Designing a minibinder for a YopX family protein

A tryptophan on a strand is the most distinctive residue of this site, which also offers leucines, tyrosines and a run of acidic side chains. The target is a YopX family protein from Bacillaceae, and the binder is an 89-residue miniprotein. Every complex here is a computer model, and every outcome is a prediction drawn from such models.

Target: MNEIKFRGLDADGNWFIGSHLKTGTGMHYIVPQNVIGSLPQYSVRAETVGQYSGLVDIKGNQIYNADLIKDDENFIWEVCYKQGVFYAKCDDLLALQILSTVNLYGVVIGNIHEHPELLTA

Starting binder: NVVESISDYELLEYILQNLEKLEVGGELVVEVEAGEDIMEKKIAQAKKAARVAQKIRPGVDVKLEKESDIEKNDDGSLKVILVFTAKEQ

Folding the sequences together gives this model.
Amino acid sequence: MNEIKFRGLDADGNWFIGSHLKTGTGMHYIVPQNVIGSLPQYSVRAETVGQYSGLVDIKGNQIYNADLIKDDENFIWEVCYKQGVFYAKCDDLLALQILSTVNLYGVVIGNIHEHPELLTA
Amino acid sequence: NVVESISDYELLEYILQNLEKLEVGGELVVEVEAGEDIMEKKIAQAKKAARVAQKIRPGVDVKLEKESDIEKNDDGSLKVILVFTAKEQ
């Protein structure tokens, strides 16, 4: 089984990694998986919750949904999840690639939540 | 920021999938039709696909061998024919 985990950003700007909980009232939490004893639940902003793709880039960085990947020609690829598949999208090329190709030659340099300026000229 | 038309974005992946399985000594011929405003990006997608294929197929020299002149169709759209080859390094 591939590792199943998510990240999320809290109101103070802290990232958490672990299991994702969504309540019936629309609250979102991350529960860290490597904790001994009681399991903490960290409240995170819904729009920042991103699934781990199961893939690493050429430097071994784990790739999450909404990450930004820079390739060897300086194109920026945004990681997206659609219809059960992880893609990388580059608006400058009007192109999509499956993520399991882009990870072989690109490096994560940020994400859309912290580095939205990387997608604007 | 997000483009909703997935078909505009599919050329690179289409070409790449075909280049990954192109036999050594074979050719892939692709006819690209596009509006004047996006043809340059479609050609860039095709060129990128060849460069990516070369990175992920060790021992095989994949390249865009020929790009035809750009022709104009009756409806004002443009057409170009692209030829890719795979050769043993």

All mutations are in the binder, whose residues discussed here run up to position 60; those numbered 71 and higher are the target's. The binder's first helix lies along the target's strand from Leu94 to Ile98, while its second reaches from the acidic Asp71, Asp72 and Glu73 to Leu104 and Tyr105.

Does p.Glu10Met/p.Leu16Thr/p.Val60Ala give the target a stronger partner than the starting design? Yes, a stronger one is predicted, and it becomes the current lead. In the first helix, Met10 rests against Tyr87 and Leu96, where glutamate made no lasting contact. Thr16 hydrogen-bonds to Gln97, which leucine only grazed, and Leu12 now reaches Trp77. Ala60, on a strand, stays off the interface. Added nonpolar and polar contact may both help.

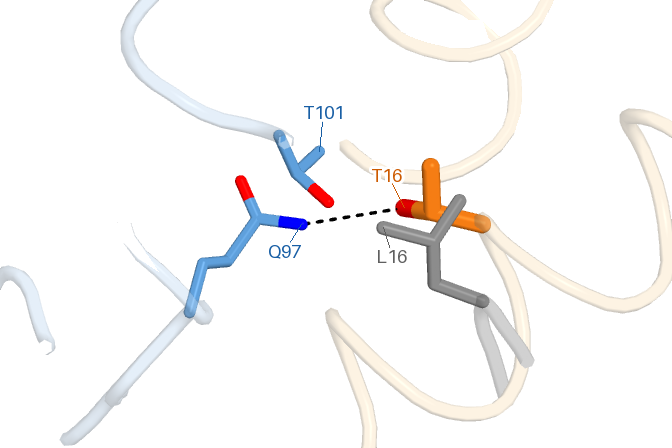
p.Leu16Thr near Gln97 and Thr101, with the old side chain gray, the new one orange and target residues blue. The close-ups each come from a single predicted structure, whose polar contacts are dashed; some don't hold up in repeat predictions, and the text doesn't count them.

Is p.Asp8Phe/p.Gln45Asn/p.Lys48Leu affinity-enhancing, affinity-reducing or neutral? Strongly affinity-reducing, by prediction. In the second helix, Gln45 hydrogen-bonds to the backbone of Leu93 and Leu94, but the shorter asparagine reaches only Leu93. Leu48 gives up lysine's salt bridges to Asp71 and Glu73. Phe8, like aspartate, only brushes Leu94, offering little in return.

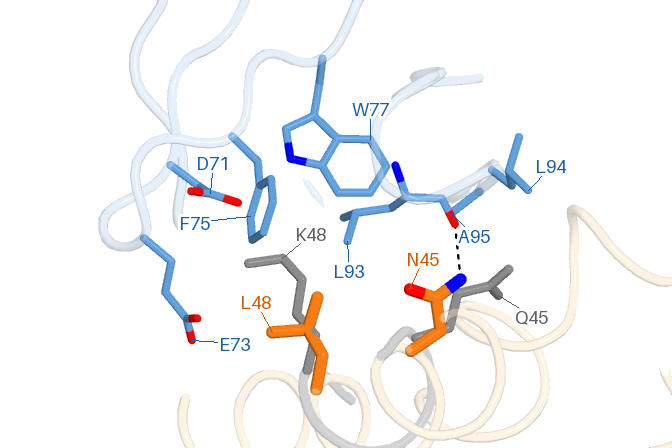
p.Lys48Leu and p.Gln45Asn with Asp71, Glu73, Leu93 and Leu94.

Is it fair to say that p.Lys48Phe/p.Arg51His/p.Val52Tyr outperforms the current lead? No, it is predicted to underperform badly. The model cannot place this binder reliably, so its contacts are unknown. Removing Lys48 and Arg51, both salt-bridged to Glu73, probably matters, and tyrosine may be too bulky where Val52 meets Tyr105.

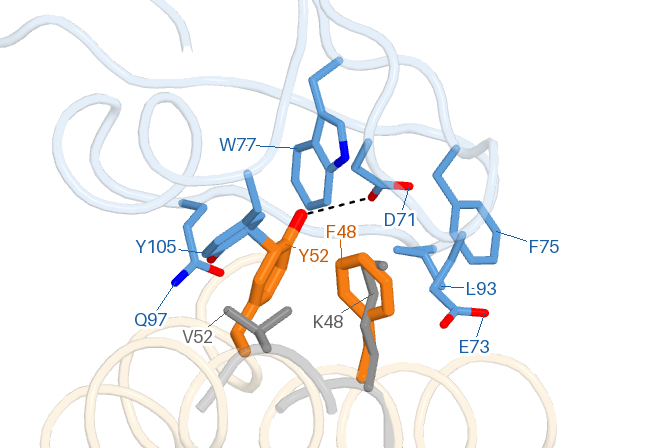
p.Lys48Phe and p.Val52Tyr near Asp71, Glu73 and Tyr105.

What does p.Tyr9Gly/p.Leu12Ser/p.Lys41Tyr do to binding? Predicted binding is greatly reduced. Tyr9 lies against Lys89 and Leu94 through Leu96, with a backbone-to-backbone hydrogen bond to Leu96; flexible glycine loses nearly all of this. Ser12 no longer reaches Trp77 or Ala95. Tyr41, in the second helix, touches Asp92 through Leu94 but lacks lysine's hydrogen bond to the Asp92 backbone.

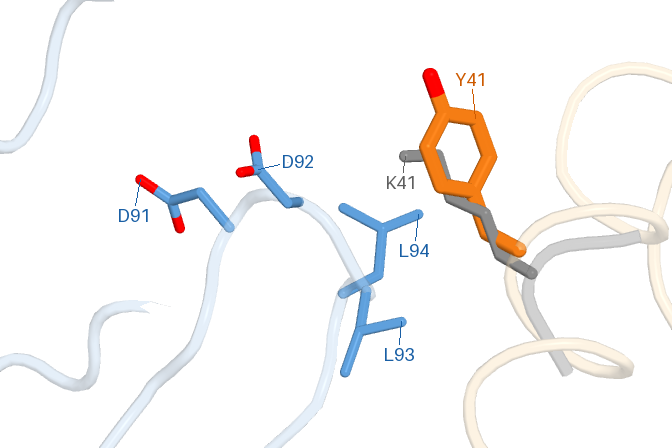
p.Lys41Tyr beside Asp92, Leu93 and Leu94.

With p.Ile6Val/p.Leu12Gln/p.Asn18Gln, would the binder hold on more firmly? No, far less firmly in the model. Gln12 gains a hydrogen bond to Gln97 but leaves Trp77 and Ala95. Positions 6 and 18 make no lasting contact before or after, so the likeliest cause is a polar group at a spot that suits hydrocarbon.

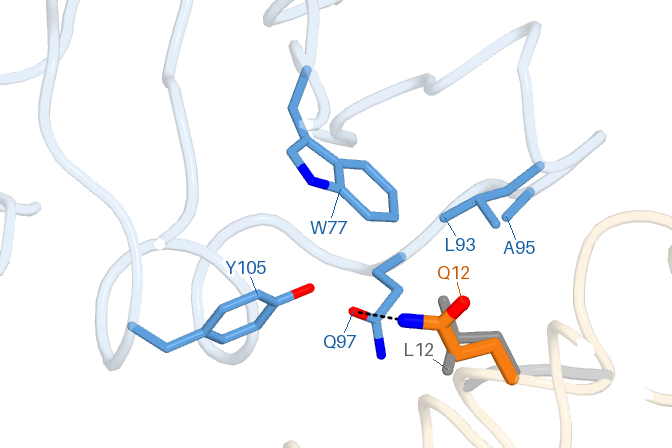
p.Leu12Gln among Trp77, Ala95 and Gln97.

Does p.Leu12Asn/p.Lys41Tyr/p.Gln45Val make a stronger partner? No, a much weaker one is expected. No dependable arrangement of the complex emerges. Asparagine is a doubtful match for the nonpolar surface under Leu12, and valine cannot supply the side-chain hydrogen bonds of Gln45, though the blame cannot be divided.

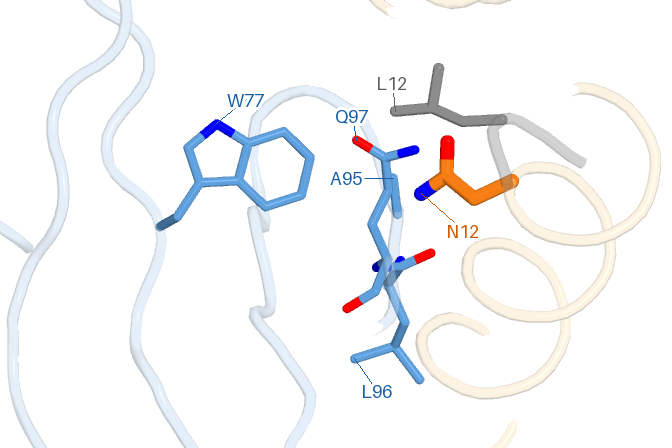
p.Leu12Asn, with the variant laid onto the earlier design's pose, near Trp77, Ala95 and Gln97.

How should p.Glu4Tyr/p.Lys41His/p.Lys48Ile be classed? As sharply reducing predicted affinity. Again the binder's placement is too uncertain to read. Glu4, in a loop, has no lasting contact to lose, so suspicion falls on the two lysines, whose positive tips bond to the Asp92 backbone and to Asp71 and Glu73.

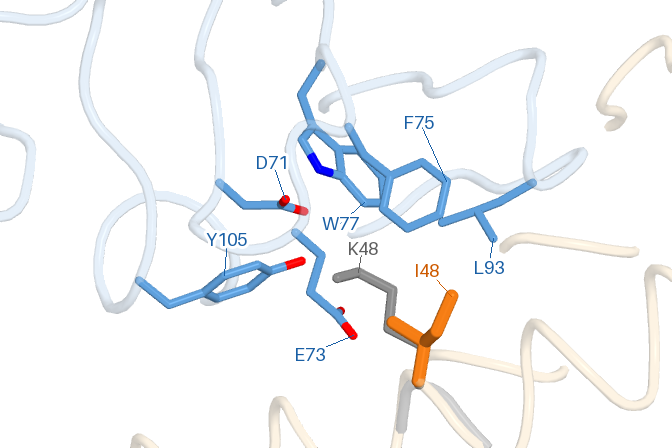
p.Lys48Ile, with the variant laid onto the earlier design's pose, near Asp71, Glu73 and Phe75.

Does p.Glu4Gln/p.Gln17Tyr/p.Lys48Gln outperform the current lead? No, predicted performance is on par, and the lead stays. Gln48 loses both salt bridges, yet hydrogen-bonds to Asp71 and still lies against Phe75 and Leu93. Gln4 and Tyr17 make no lasting contact. This suggests that a long side chain with a polar tip can serve at 48 without a charge.

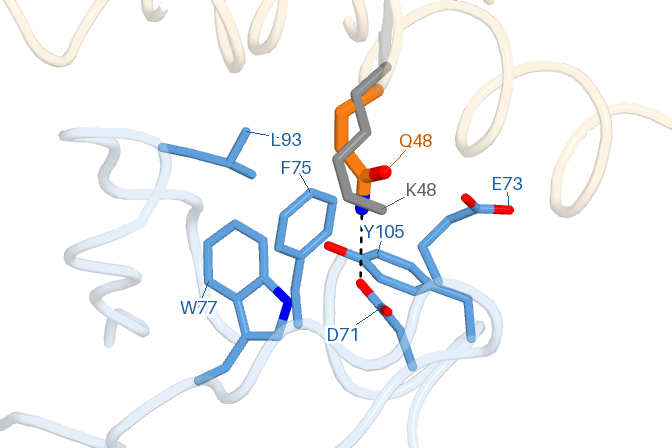
p.Lys48Gln with Asp71, Glu73, Phe75 and Leu93.

What follows from p.Ile38Tyr/p.Gln45Ile/p.Ile56Phe? Greatly reduced binding, in the model. The loop residue Ile38 touches Leu94, whereas tyrosine there does not. Ile45 contacts Leu93 but cannot hydrogen-bond to the target's backbone. Phe56, in the second helix, keeps Leu104 and adds Thr101, apparently too little to compensate.

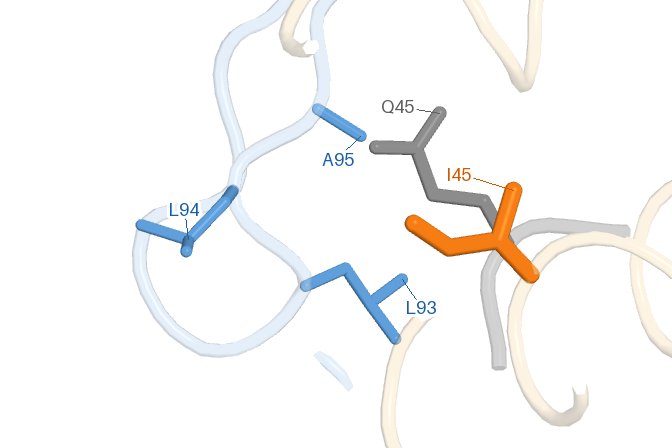
p.Gln45Ile beside Leu93, Leu94 and Ala95.

Would p.Gln17Asp/p.Ile38Ala/p.Ile56Arg tighten the hold? No, the predicted hold is far looser. Small Ala38 scarcely reaches Leu94, and Arg56 trades nonpolar contact with Leu104 for a hydrogen bond to the Thr101 backbone. Asp17 makes no lasting contact. Elsewhere Glu13 loses Gln97 and Leu12 loses Ala95, hinting that the first helix shifts.

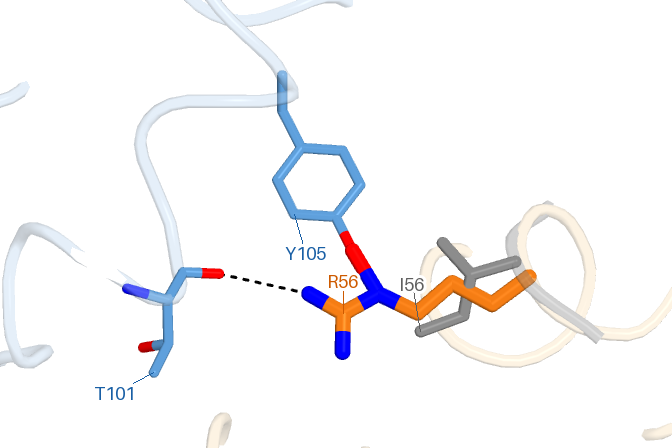
p.Ile56Arg, with the old binder laid onto the new pose, near Thr101 and Tyr105.

Does the target gain a stronger partner in p.Tyr9Phe/p.Glu13Leu/p.Gln45Arg? No, a far weaker one by prediction. Phe9 keeps only its contacts with Leu96. Leu13 still touches Gln97 and Ile98 but lacks glutamate's hydrogen bonds to Gln97 and Thr101. Arg45 preserves both bonds to the target's backbone, although Lys41 loses its own, so those two bonds alone seem insufficient.

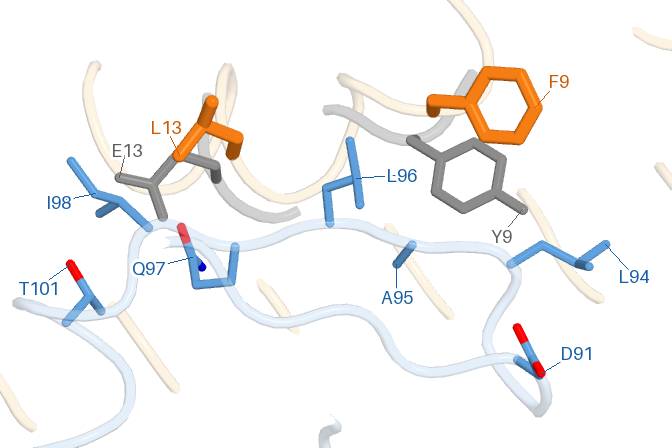
p.Tyr9Phe and p.Glu13Leu along Leu94 through Ile98, with Thr101.

Does p.Glu4Ile/p.Tyr9Val/p.Lys48Leu raise affinity, lower it or leave it alone? It lowers predicted affinity greatly. Val9 keeps the backbone bond to Leu96 but loses Lys89 and Ala95, and Ile4 stays clear of the target. Leu48 touches only Phe75 and, unlike lysine or glutamine, offers Asp71 no polar partner.

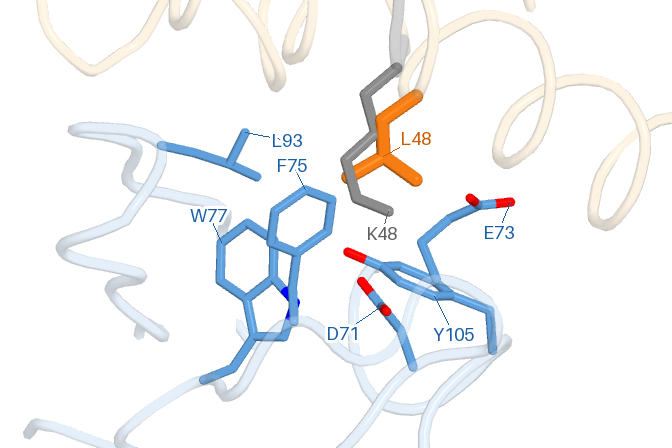
p.Lys48Leu near Asp71, Glu73 and Phe75.

Can p.Tyr9Trp/p.Ile38Tyr/p.Gln45Tyr be said to beat the current lead? No, it is predicted to fall far short. Trp9 retains tyrosine's contacts and adds Asp91, and Tyr38 does reach Leu94 here. However, Tyr45 makes neither backbone hydrogen bond, and Lys41 loses Asp92 and Leu94. The added bulk may displace the second helix.

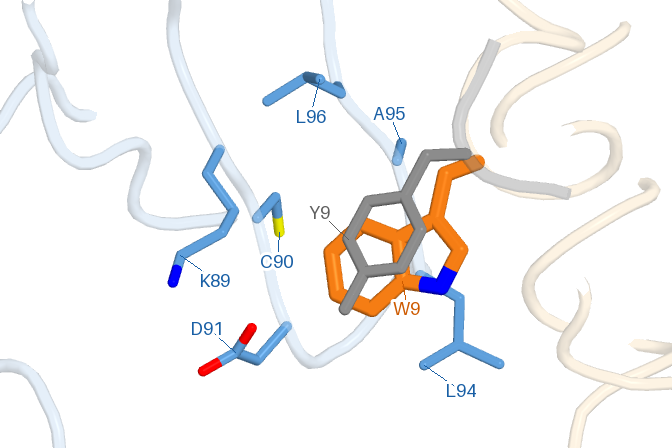
p.Tyr9Trp with Lys89, Asp91 and Leu94 through Leu96.

What is the consequence of p.Lys41Leu/p.Arg51Asp/p.Ile56Val? Reduced binding is predicted. Leu41 keeps Leu94 but drops the bond to Asp92. Asp51 replaces a salt bridge with a negative charge close to Glu73, a probable repulsion. Val56 still meets Leu104, while Lys48 slips off Phe75 and Leu93.

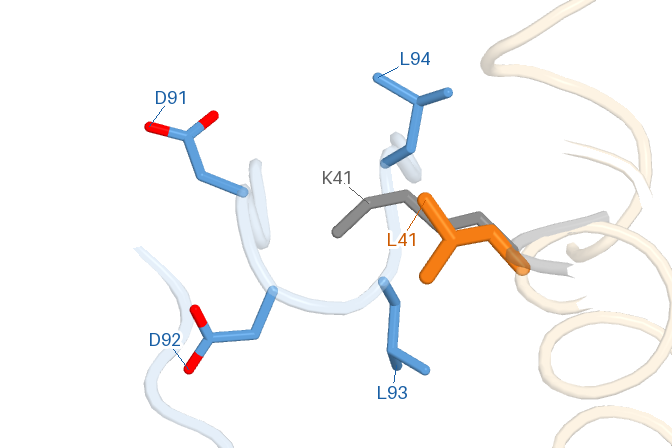
p.Lys41Leu beside Asp92, Leu93 and Leu94.

Would the binder grip more firmly with p.Tyr9Glu/p.Glu20Leu/p.Val30Pro? Yes, more firmly in the model, and this becomes the current lead. Glu9 keeps Leu94 and the backbone bond to Leu96 but sheds the ring's other contacts. Leu20 in the first helix and Pro30 in a loop stay off the interface. Lys41 gains Leu93 and Ile56 gains Tyr105, yet the contacts do not readily explain the improvement.

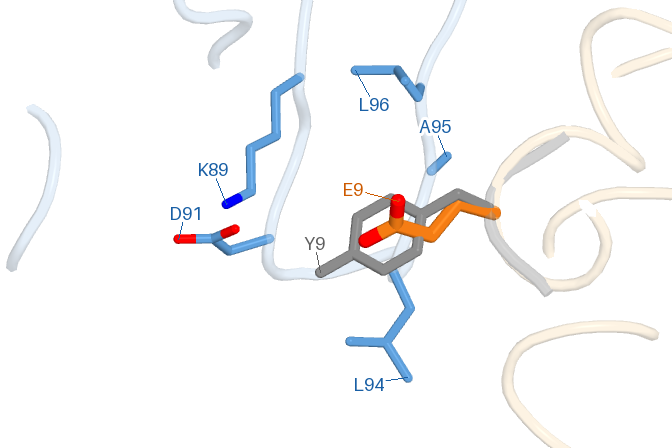
p.Tyr9Glu near Lys89, Leu94 and Leu96.

Is p.Met10Leu/p.Leu12Met/p.Thr16Leu a stronger partner than the current lead? No, it is predicted to be weaker. Leu10 keeps Leu96 but misses Tyr87, and Ile56 loses Tyr105. Met12 retains all of leucine's partners, while Leu16 settles against Thr101, which threonine only grazes in this lead. The longer reach of methionine at 10 may be what is missed.

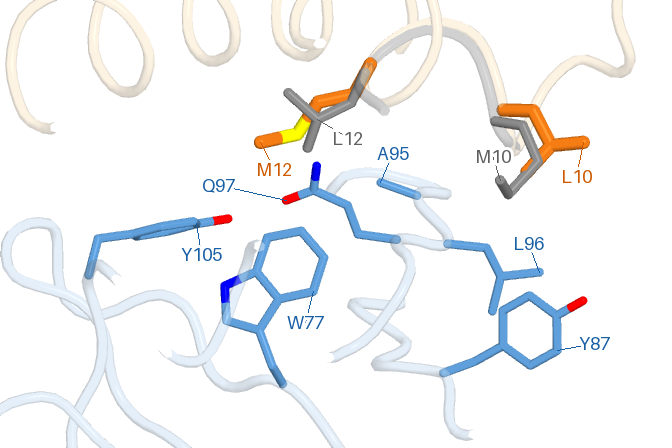
p.Leu12Met and p.Met10Leu with Trp77, Tyr87, Leu96 and Gln97.

Where does p.Glu9Asn/p.Leu12Val/p.Ile56Val fall: enhancing, reducing or neutral? It strongly reduces predicted affinity. Asn9 keeps the backbone bond and adds side-chain contact with Leu96, and Val56 keeps Leu104 and Tyr105. The shorter Val12 loses Trp77, a plausible cause, though Lys41 also leaves Leu93 and Lys48 leaves Phe75.

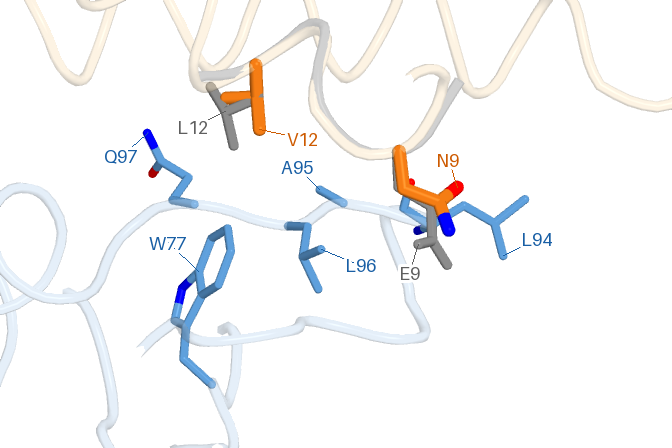
p.Glu9Asn and p.Leu12Val near Trp77 and Leu94 through Gln97.

The best design overall carries p.Tyr9Glu/p.Glu10Met/p.Leu16Thr/p.Glu20Leu/p.Val30Pro/p.Val60Ala. Its interface is modelled with confidence, and it is predicted to bind far better than the start.

Final binder: NVVESISDEMLLEYITQNLLKLEVGGELVPEVEAGEDIMEKKIAQAKKAARVAQKIRPGADVKLEKESDIEKNDDGSLKVILVFTAKEQ

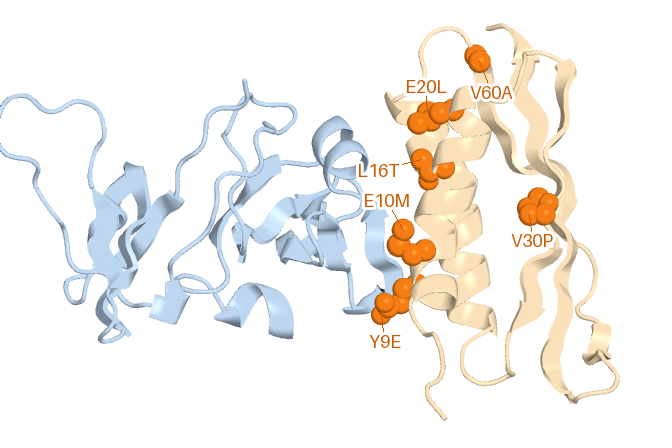
The final complex, with the target pale blue, the binder pale orange and side chains that differ from the start as orange spheres.

What does this target want from a binder? Because mutations come in threes, each preference is an inference. On the first helix, the predictions favor Leu12 against Trp77 and Ala95, Met10 reaching Tyr87 and Leu96, and Glu13 hydrogen-bonding to Gln97 and Thr101. Position 9 pairs its backbone with Leu96 and needs no aromatic ring, since glutamate serves.

On the second helix, they favor Lys41 and Gln45 bonding to the backbone of Asp92 through Leu94, and a long, polar-tipped lysine or glutamine at 48. Arg51 and Lys55 complement Glu73 and Asp72, while nonpolar Val52 and Ile56 cover Tyr105 and Leu104. The predictions discourage short or polar side chains at 12, glycine at 9, hydrophobic replacements at 41, 45 and 48, and negative charge facing Glu73.